# Sequence variants of a minibinder against CtsR

The starting design is a 64-residue minibinder that lays its second and third helices against a mostly helical surface of the transcriptional regulator CtsR from a Clostridiales bacterium.

Target sequence: MARLSDVIEDFIKALLSDSEGSLELQRNELASYFECAPSQINYVLATRFSANQGYYIESRRGGGGYIRIVRLDIDKDGYLLHLLKKGIGSSLSEQSAMQIIQRMVNQEYISEKAAFLMKSAVTNKAIAIPSTIKDSIRASILKSMITAVMAFDEKNV

Starting design: MDGLTIEEFERIAAGGDSDLHEALRLLLRVYDRMIAKGLSPNSAYVRAVMLAIRDIARKIKESQ

Modelled complex:
Amino acid sequence: MARLSDVIEDFIKALLSDSEGSLELQRNELASYFECAPSQINYVLATRFSANQGYYIESRRGGGGYIRIVRLDIDKDGYLLHLLKKGIGSSLSEQSAMQIIQRMVNQEYISEKAAFLMKSAVTNKAIAIPSTIKDSIRASILKSMITAVMAFDEKNV
Amino acid sequence: MDGLTIEEFERIAAGGDSDLHEALRLLLRVYDRMIAKGLSPNSAYVRAVMLAIRDIARKIKESQ
Repeated sequence: MARLSDVIEDFIKALLSDSEGSLELQRNELASYFECAPSQINYVLATRFSANQGYYIESRRGGGGYIRIVRLDIDKDGYLLHLLKKGIGSSLSEQSAMQIIQRMVNQEYISEKAAFLMKSAVTNKAIAIPSTIKDSIRASILKSMITAVMAFDEKNV
Repeated sequence: MDGLTIEEFERIAAGGDSDLHEALRLLLRVYDRMIAKGLSPNSAYVRAVMLAIRDIARKIKESQ
């Protein structure tokens, strides 16, 4: 039996290919064409179009449930995606965070100004909480900033 | 798969009961609904569903 999720995935991938890696969808409109619940569209987006698989999803309010999908750059995004999946992990020391950010500057994945702001946001001083929780919050913050870098660069190309 | 008509894709879809055949039948129904709701054959949605149809039809041929 063919699964509806696989068919919806194939359609969205084809639409991304036709739109040069960035598109906007209305969840309810797509659900109408596929005769499924809008929650089925959300399921496909969450499971088949994740950051780990090289995509960025952004919801927009005020426009009837529009969703923006961006396919990430393979070369630069391959390294940044590795950081999100494995390189950072669930806990990250201040020193390790600084080394990662400095490497991103050295590879020209981020500007010096962006790196300066990112380093400032992940210091022990900025995260004024107990040290065991501090390192896990630092990891989460850096992952969020890396995801934002990937999404911002796609918008401005 | 380039140049095939919708009728030819429908015949391919009817030619078996595999998961790929079921997927092709579903995509052809999505295409029909898009056209029935007034989308142009040149619209982004119709082009995308046709690309997915062609890809699945190619996979069926390769599996035979």

On binder helix 2, Leu26 and Leu27 meet target Val7, Val30 meets target Phe34, and Met34 lies against target Phe11 and Tyr33. On helix 3, binder Tyr45, Ala48, Val49 and Leu51 cover target Phe11, Ala14 and Leu15 between them. Binder Arg33 and Arg47 form salt bridges with target Glu35 and Asp18, respectively.

All structures and mutation effects are inferred from computational predictions, not measured. Each step mutates the binder and compares the result with the parent sequence, the best design up to that point.

Step 1. For the p.Met34Trp and p.Tyr45Met variant, binding is expected to be far weaker than the parent sequence's. Binder Tyr45 originally spans target Phe11, Leu15, Leu25, Leu30 and Tyr33 and hydrogen-bonds to target Glu29. The variant cannot be placed reliably, so its contacts are unknown. Removing that ring, crowding position 34 with tryptophan, or both could be responsible.

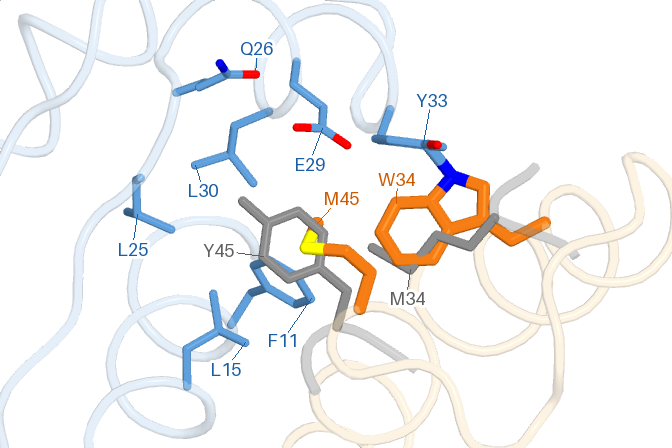
Binder p.Tyr45Met and p.Met34Trp near target Phe11, Leu15, Glu29 and Tyr33, with old side chains gray, new ones orange and target residues blue. Each close-up shows one of several predicted models, with close polar atoms joined by dashes; some don't hold up in repeat predictions, and the text doesn't count them.

Step 2. When p.Val30Ile and p.Ala48Ser are introduced, the predicted complex is much weaker. In the parent sequence, binder Ala48 nestles among target Phe11, Ala14 and Leu15, a nonpolar setting that may suit a hydroxyl poorly. Isoleucine also adds bulk beside target Phe34. No dependable binding arrangement emerges to distinguish these explanations.

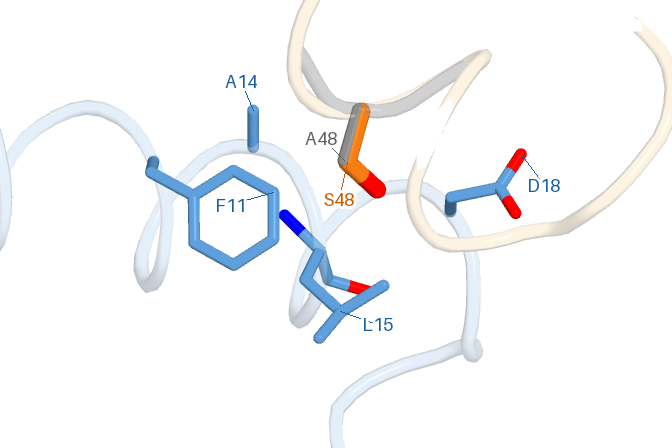
Binder p.Ala48Ser, overlaid on the parent sequence's pose, with target Phe11, Ala14, Leu15 and Asp18.

Step 3. The p.Val30Ala and p.Tyr45Pro variant, built from the parent sequence, is predicted to be by far the weaker binder. Its position on the target is uncertain. Alanine shortens the side chain facing target Phe34, while proline removes the broad tyrosine contact and, lacking a backbone amide hydrogen, may disturb binder helix 3.

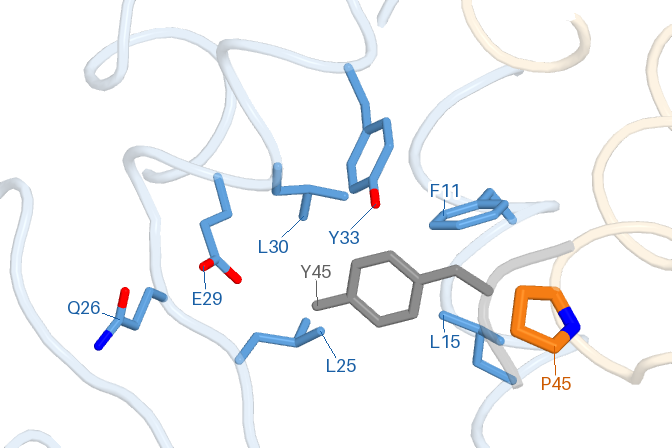
Binder p.Tyr45Pro with target Phe11, Leu15, Glu29 and Tyr33.

Step 4. For p.Leu27Val with p.Leu51Pro, the computed call is worse. Binder Val27 still reaches target Val7, but Pro51 gives up leucine's contact with target Ala14. Binder Val49 and Ala52 also part from target Phe11 and Asp10, respectively, which suggests that proline distorts this stretch of helix 3.

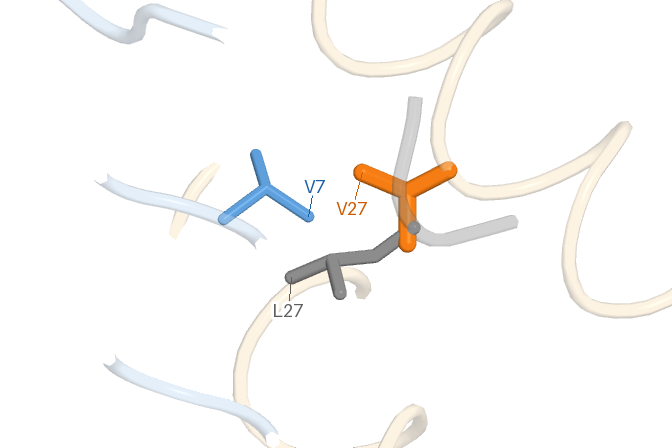
Binder p.Leu27Val beside target Val7.

Step 5. For the p.Leu39Met and p.Tyr45Leu variant, expected binding falls far below the parent sequence's. Binder Leu39, in the loop between the contacting helices, originally shares target Tyr33 with binder Tyr45. Altering both may undermine the packing around that ring, although the variant yields no trustworthy pose in which to check this.

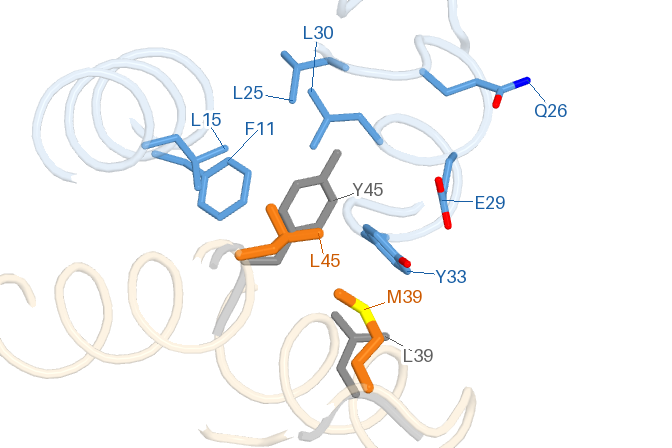
Binder p.Tyr45Leu and p.Leu39Met with target Phe11, Leu15, Leu30 and Tyr33.

Step 6. When p.Tyr45Leu and p.Ile56Thr are introduced, the modelled complex is about as tight as before, and the parent sequence stays. Binder Leu45 keeps target Phe11 and Leu15 but loses tyrosine's other contacts, including the hydrogen bond. Binder Thr56 drops a marginal contact with target Asp10. Tyrosine is thus dispensable here, so step 5 may reflect p.Leu39Met or that particular pairing.

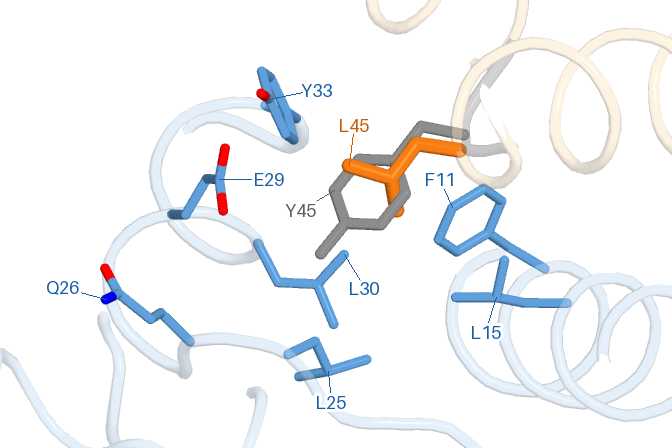
Binder p.Tyr45Leu with target Phe11, Leu15, Glu29 and Tyr33.

Step 7. Built from the parent sequence, the p.Met34Tyr and p.Ala48Trp variant is a much weaker binder in the prediction. Both original residues touch target Phe11, and the variant finds no well-defined fit. Large rings plausibly overfill this region, particularly where only an alanine methyl sits against the target helix in the parent sequence.

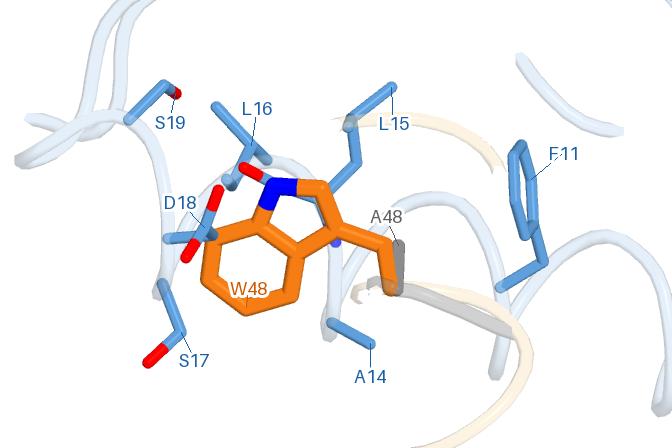
Binder p.Ala48Trp, overlaid on the parent sequence's pose, with target Phe11, Ala14, Leu15 and Asp18.

Step 8. For p.Val30Phe with p.Ala48Trp, the predicted call is far worse. Small side chains facing target Phe34 and the patch around target Ala14 become aromatic, and the binding geometry is again unresolved. The shared tryptophan points to limited room at binder position 48, though it is never tested alone.

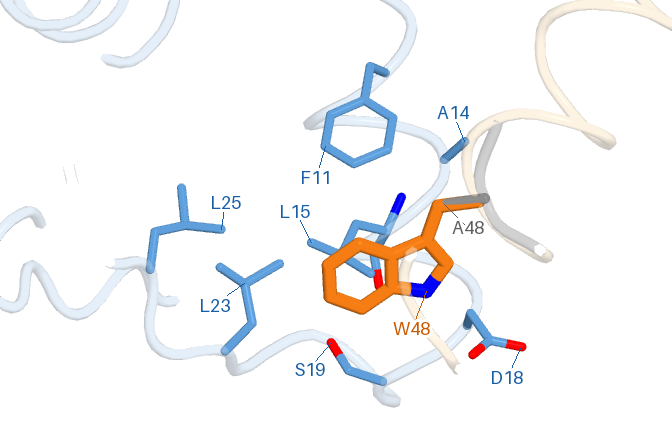
Binder p.Ala48Trp, overlaid on the parent sequence's pose, with target Phe11, Ala14, Leu15, Leu23 and Leu25.

Step 9. For the p.Val30Ala and p.Leu51Val variant, binding is expected to be far stronger than the parent sequence's. Binder Ala30 and Val51 retain their respective contacts with target Phe34 and Ala14. Elsewhere, binder Asp19 gains a salt bridge to target Arg3, and binder Tyr45 leaves target Leu25. Smaller side chains may let the helices seat better, but neither mutation can be credited alone. Both are carried forward.

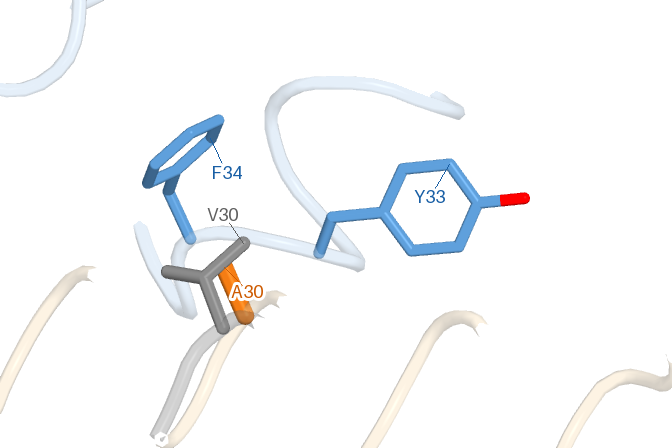
Binder p.Val30Ala beside target Tyr33 and Phe34.

Step 10. When p.Leu26Val and p.Leu39Phe are introduced, the computed complex is much weaker. Binder Leu26 rests against target Arg3, Leu4 and Val7, whereas the shorter valine only grazes the target. Binder Phe39 keeps the contact with target Tyr33, but binder Lys37 no longer lies against that ring. Too little reach at position 26 and too much bulk at 39 are both plausible causes.

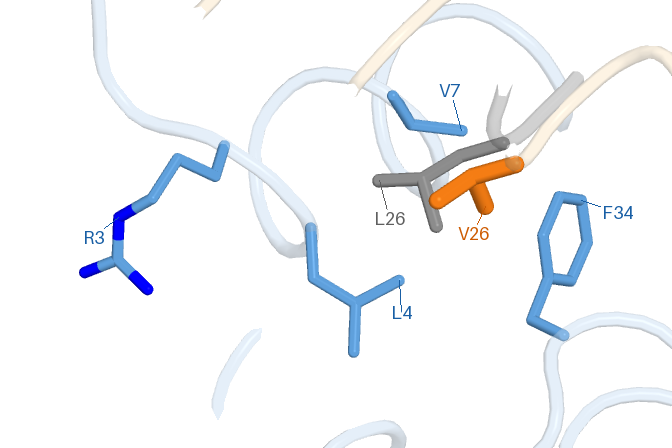
Binder p.Leu26Val with target Arg3, Leu4, Val7 and Phe34.

Step 11. The p.Leu26Ile and p.Ala52Val variant, built from the parent sequence, is predicted to be the stronger binder. Binder Ile26 loses target Arg3 but, unlike valine, stays packed against target Leu4 and Val7. Binder Val52 keeps alanine's contact with target Asp10, and binder Asp55 no longer sits close to that like charge. Better packing or reduced repulsion may explain the gain. Both mutations join the parent sequence.

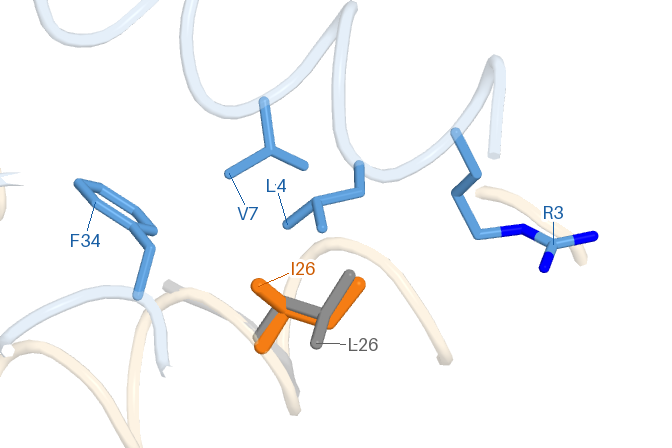
Binder p.Leu26Ile with target Arg3, Leu4, Val7 and Phe34.

Step 12. For p.Ala30Val with p.Val49Ile, the computed call is no clear difference, and neither is kept. Binder Val30 touches target Tyr33 as well as Phe34, binder Ile49 stays on target Phe11, and binder Ile26 loses target Leu4. The tolerated return of valine hints that p.Leu51Val matters in step 9, although p.Val49Ile could be masking a cost.

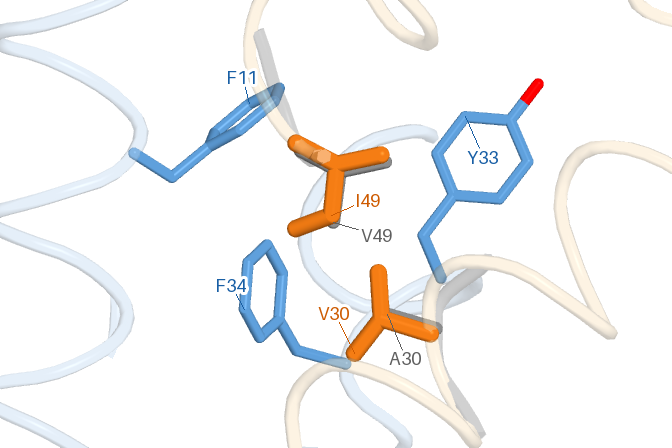
Binder p.Ala30Val and p.Val49Ile with target Phe11, Tyr33 and Phe34.

Step 13. For the p.Ala44Gln and p.Val52Glu variant, binding is expected to be weaker than the parent sequence's. Binder Gln44 reaches target Leu15, which alanine only brushes. Binder Glu52 contacts target Ala14 in place of binder Val51, but also sets a negative charge beside target Asp10. That repulsion probably outweighs the added packing.

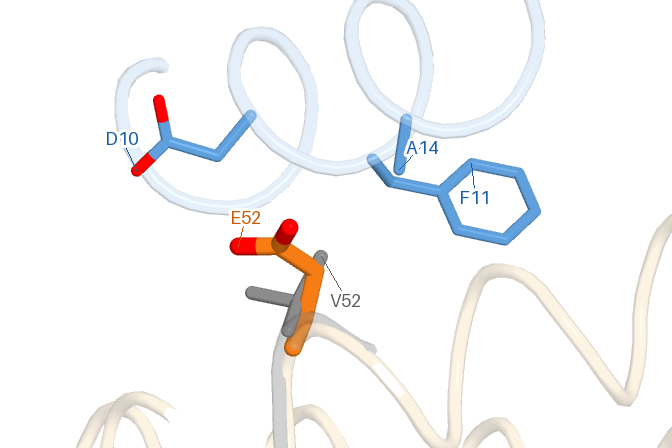
Binder p.Val52Glu with target Asp10, Phe11 and Ala14.

Step 14. When p.Arg33Trp and p.Ala44Phe are introduced, the predicted complex is far weaker. Binder Arg33 supplies a salt bridge to target Glu35 and a hydrogen bond to the backbone of target Tyr33. Tryptophan cannot replace the charge pairing, and phenylalanine may crowd target Leu15 and Asp18. With no reliable placement of the variant, both explanations remain tentative.

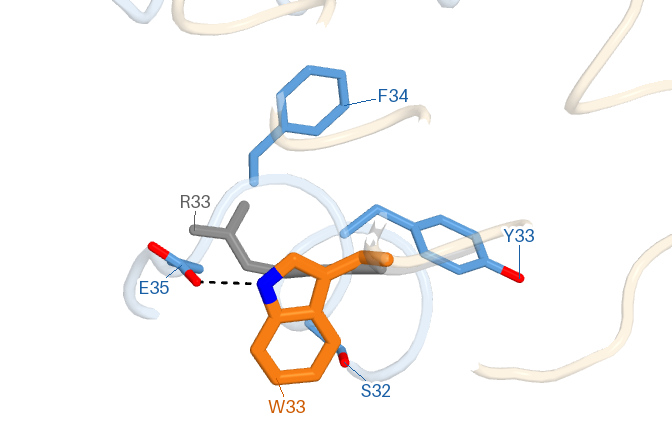
Binder p.Arg33Trp with target Ser32, Tyr33, Phe34 and Glu35.

Step 15. Built from the parent sequence, the p.Asp19Glu and p.Ala44Ile variant is modelled as neither clearly stronger nor weaker, and is set aside. Binder Glu19 only skims target Arg3, losing aspartate's salt bridge despite having the same charge. Binder Ile44 makes fuller contact than alanine with target Leu15 and Asp18. The effects may cancel, or both may be small.

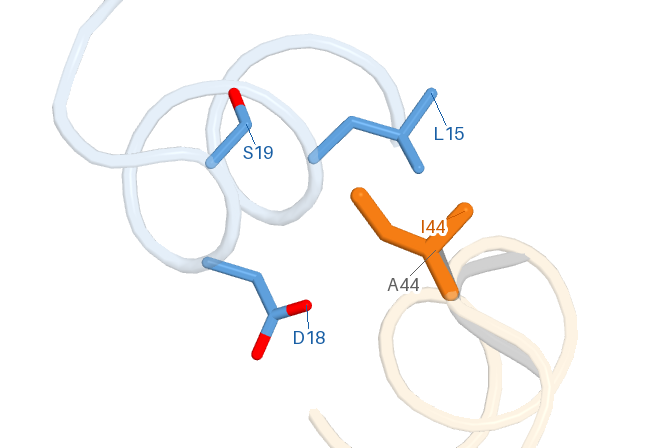
Binder p.Ala44Ile with target Leu15, Asp18 and Ser19.

Step 16. For p.Glu22Tyr with p.Lys37Asn, the predicted call is about even, so the parent sequence stands. Binder Tyr22 lacks glutamate's contact with target Arg3. Binder Asn37 still lies against target Tyr33 and hydrogen-bonds to it instead of target Ser32, while binder Arg29 gains a salt bridge to target Glu35. This polar edge appears able to trade partners.

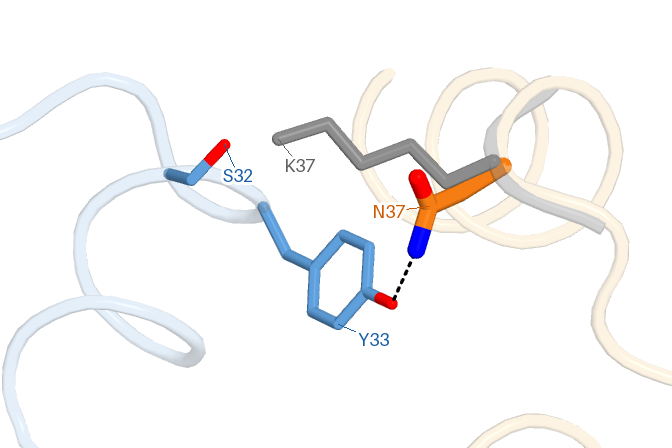
Binder p.Lys37Asn beside target Ser32 and Tyr33.

Step 17. For the p.Glu22Tyr and p.Val52Arg variant, expected binding is on par with the parent sequence's, and neither mutation is retained. Binder Tyr22 here rests on target Met1 and Arg3. Binder Arg52 forms a salt bridge with target Asp10 and extends to target Phe11 and Ala14, while binder Val51 loses the latter. Positive charge seems better tolerated here than the negative charge of step 13, yet the added contacts bring no clear gain.

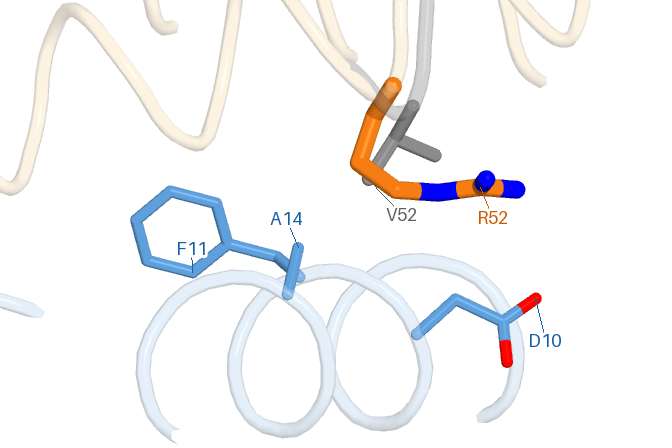
Binder p.Val52Arg with target Asp10, Phe11 and Ala14.

Step 18. When p.Lys37Gln and p.Val49Glu are introduced, the modelled complex is much weaker. Binder Gln37 preserves lysine's contacts with target Ser32 and Tyr33, and binder Glu49 still touches target Phe11. Binder Ile26 loses target Leu4, as it does without a net penalty in step 12. The contacts therefore explain little, but placing a carboxylate against a nonpolar ring is a likely cost.

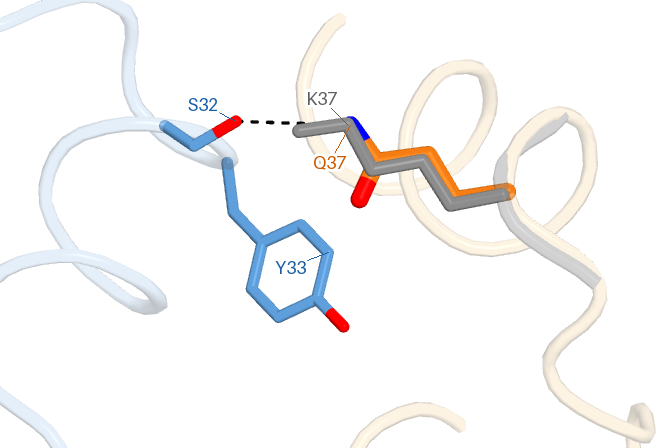
Binder p.Lys37Gln beside target Ser32 and Tyr33.

The best design overall is the step 11 variant, which carries p.Leu26Ile, p.Val30Ala, p.Leu51Val and p.Ala52Val. Its predicted binding is far stronger than the starting design's, and its interface is modelled with confidence.

Final design: MDGLTIEEFERIAAGGDSDLHEALRILLRAYDRMIAKGLSPNSAYVRAVMVVIRDIARKIKESQ

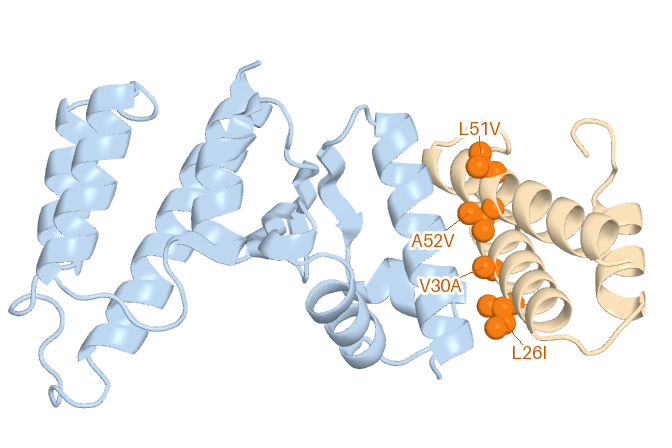
The whole final complex, with the target pale blue, the binder pale orange and side chains that differ from the start as orange spheres.

The predictions favor a closely fitted nonpolar face over target Leu4, Val7, Phe11, Ala14, Leu15, Tyr33 and Phe34. On binder helix 2 and the following loop, that means isoleucine or leucine at 26, leucine at 27, alanine or valine at 30, methionine at 34 and leucine at 39. On binder helix 3, it means tyrosine or leucine at 45, alanine at 48, valine or isoleucine at 49, and valine at 51 and 52. Around this face, the best design pairs binder Asp19, Arg33 and Arg47 with target Arg3, Glu35 and Asp18, respectively, while binder positions 19, 22, 37 and 44 accept some variation.

Because the mutations come in pairs, individual preferences remain inferences. With that limit, the predictions favor keeping proline out of binder helix 3, avoiding new aromatic rings at 30, 33, 34, 39, 44 and 48, and avoiding valine at 26 or serine at 48. They also favor keeping acidic side chains away from binder positions 49 and 52, which face target Phe11 and Asp10.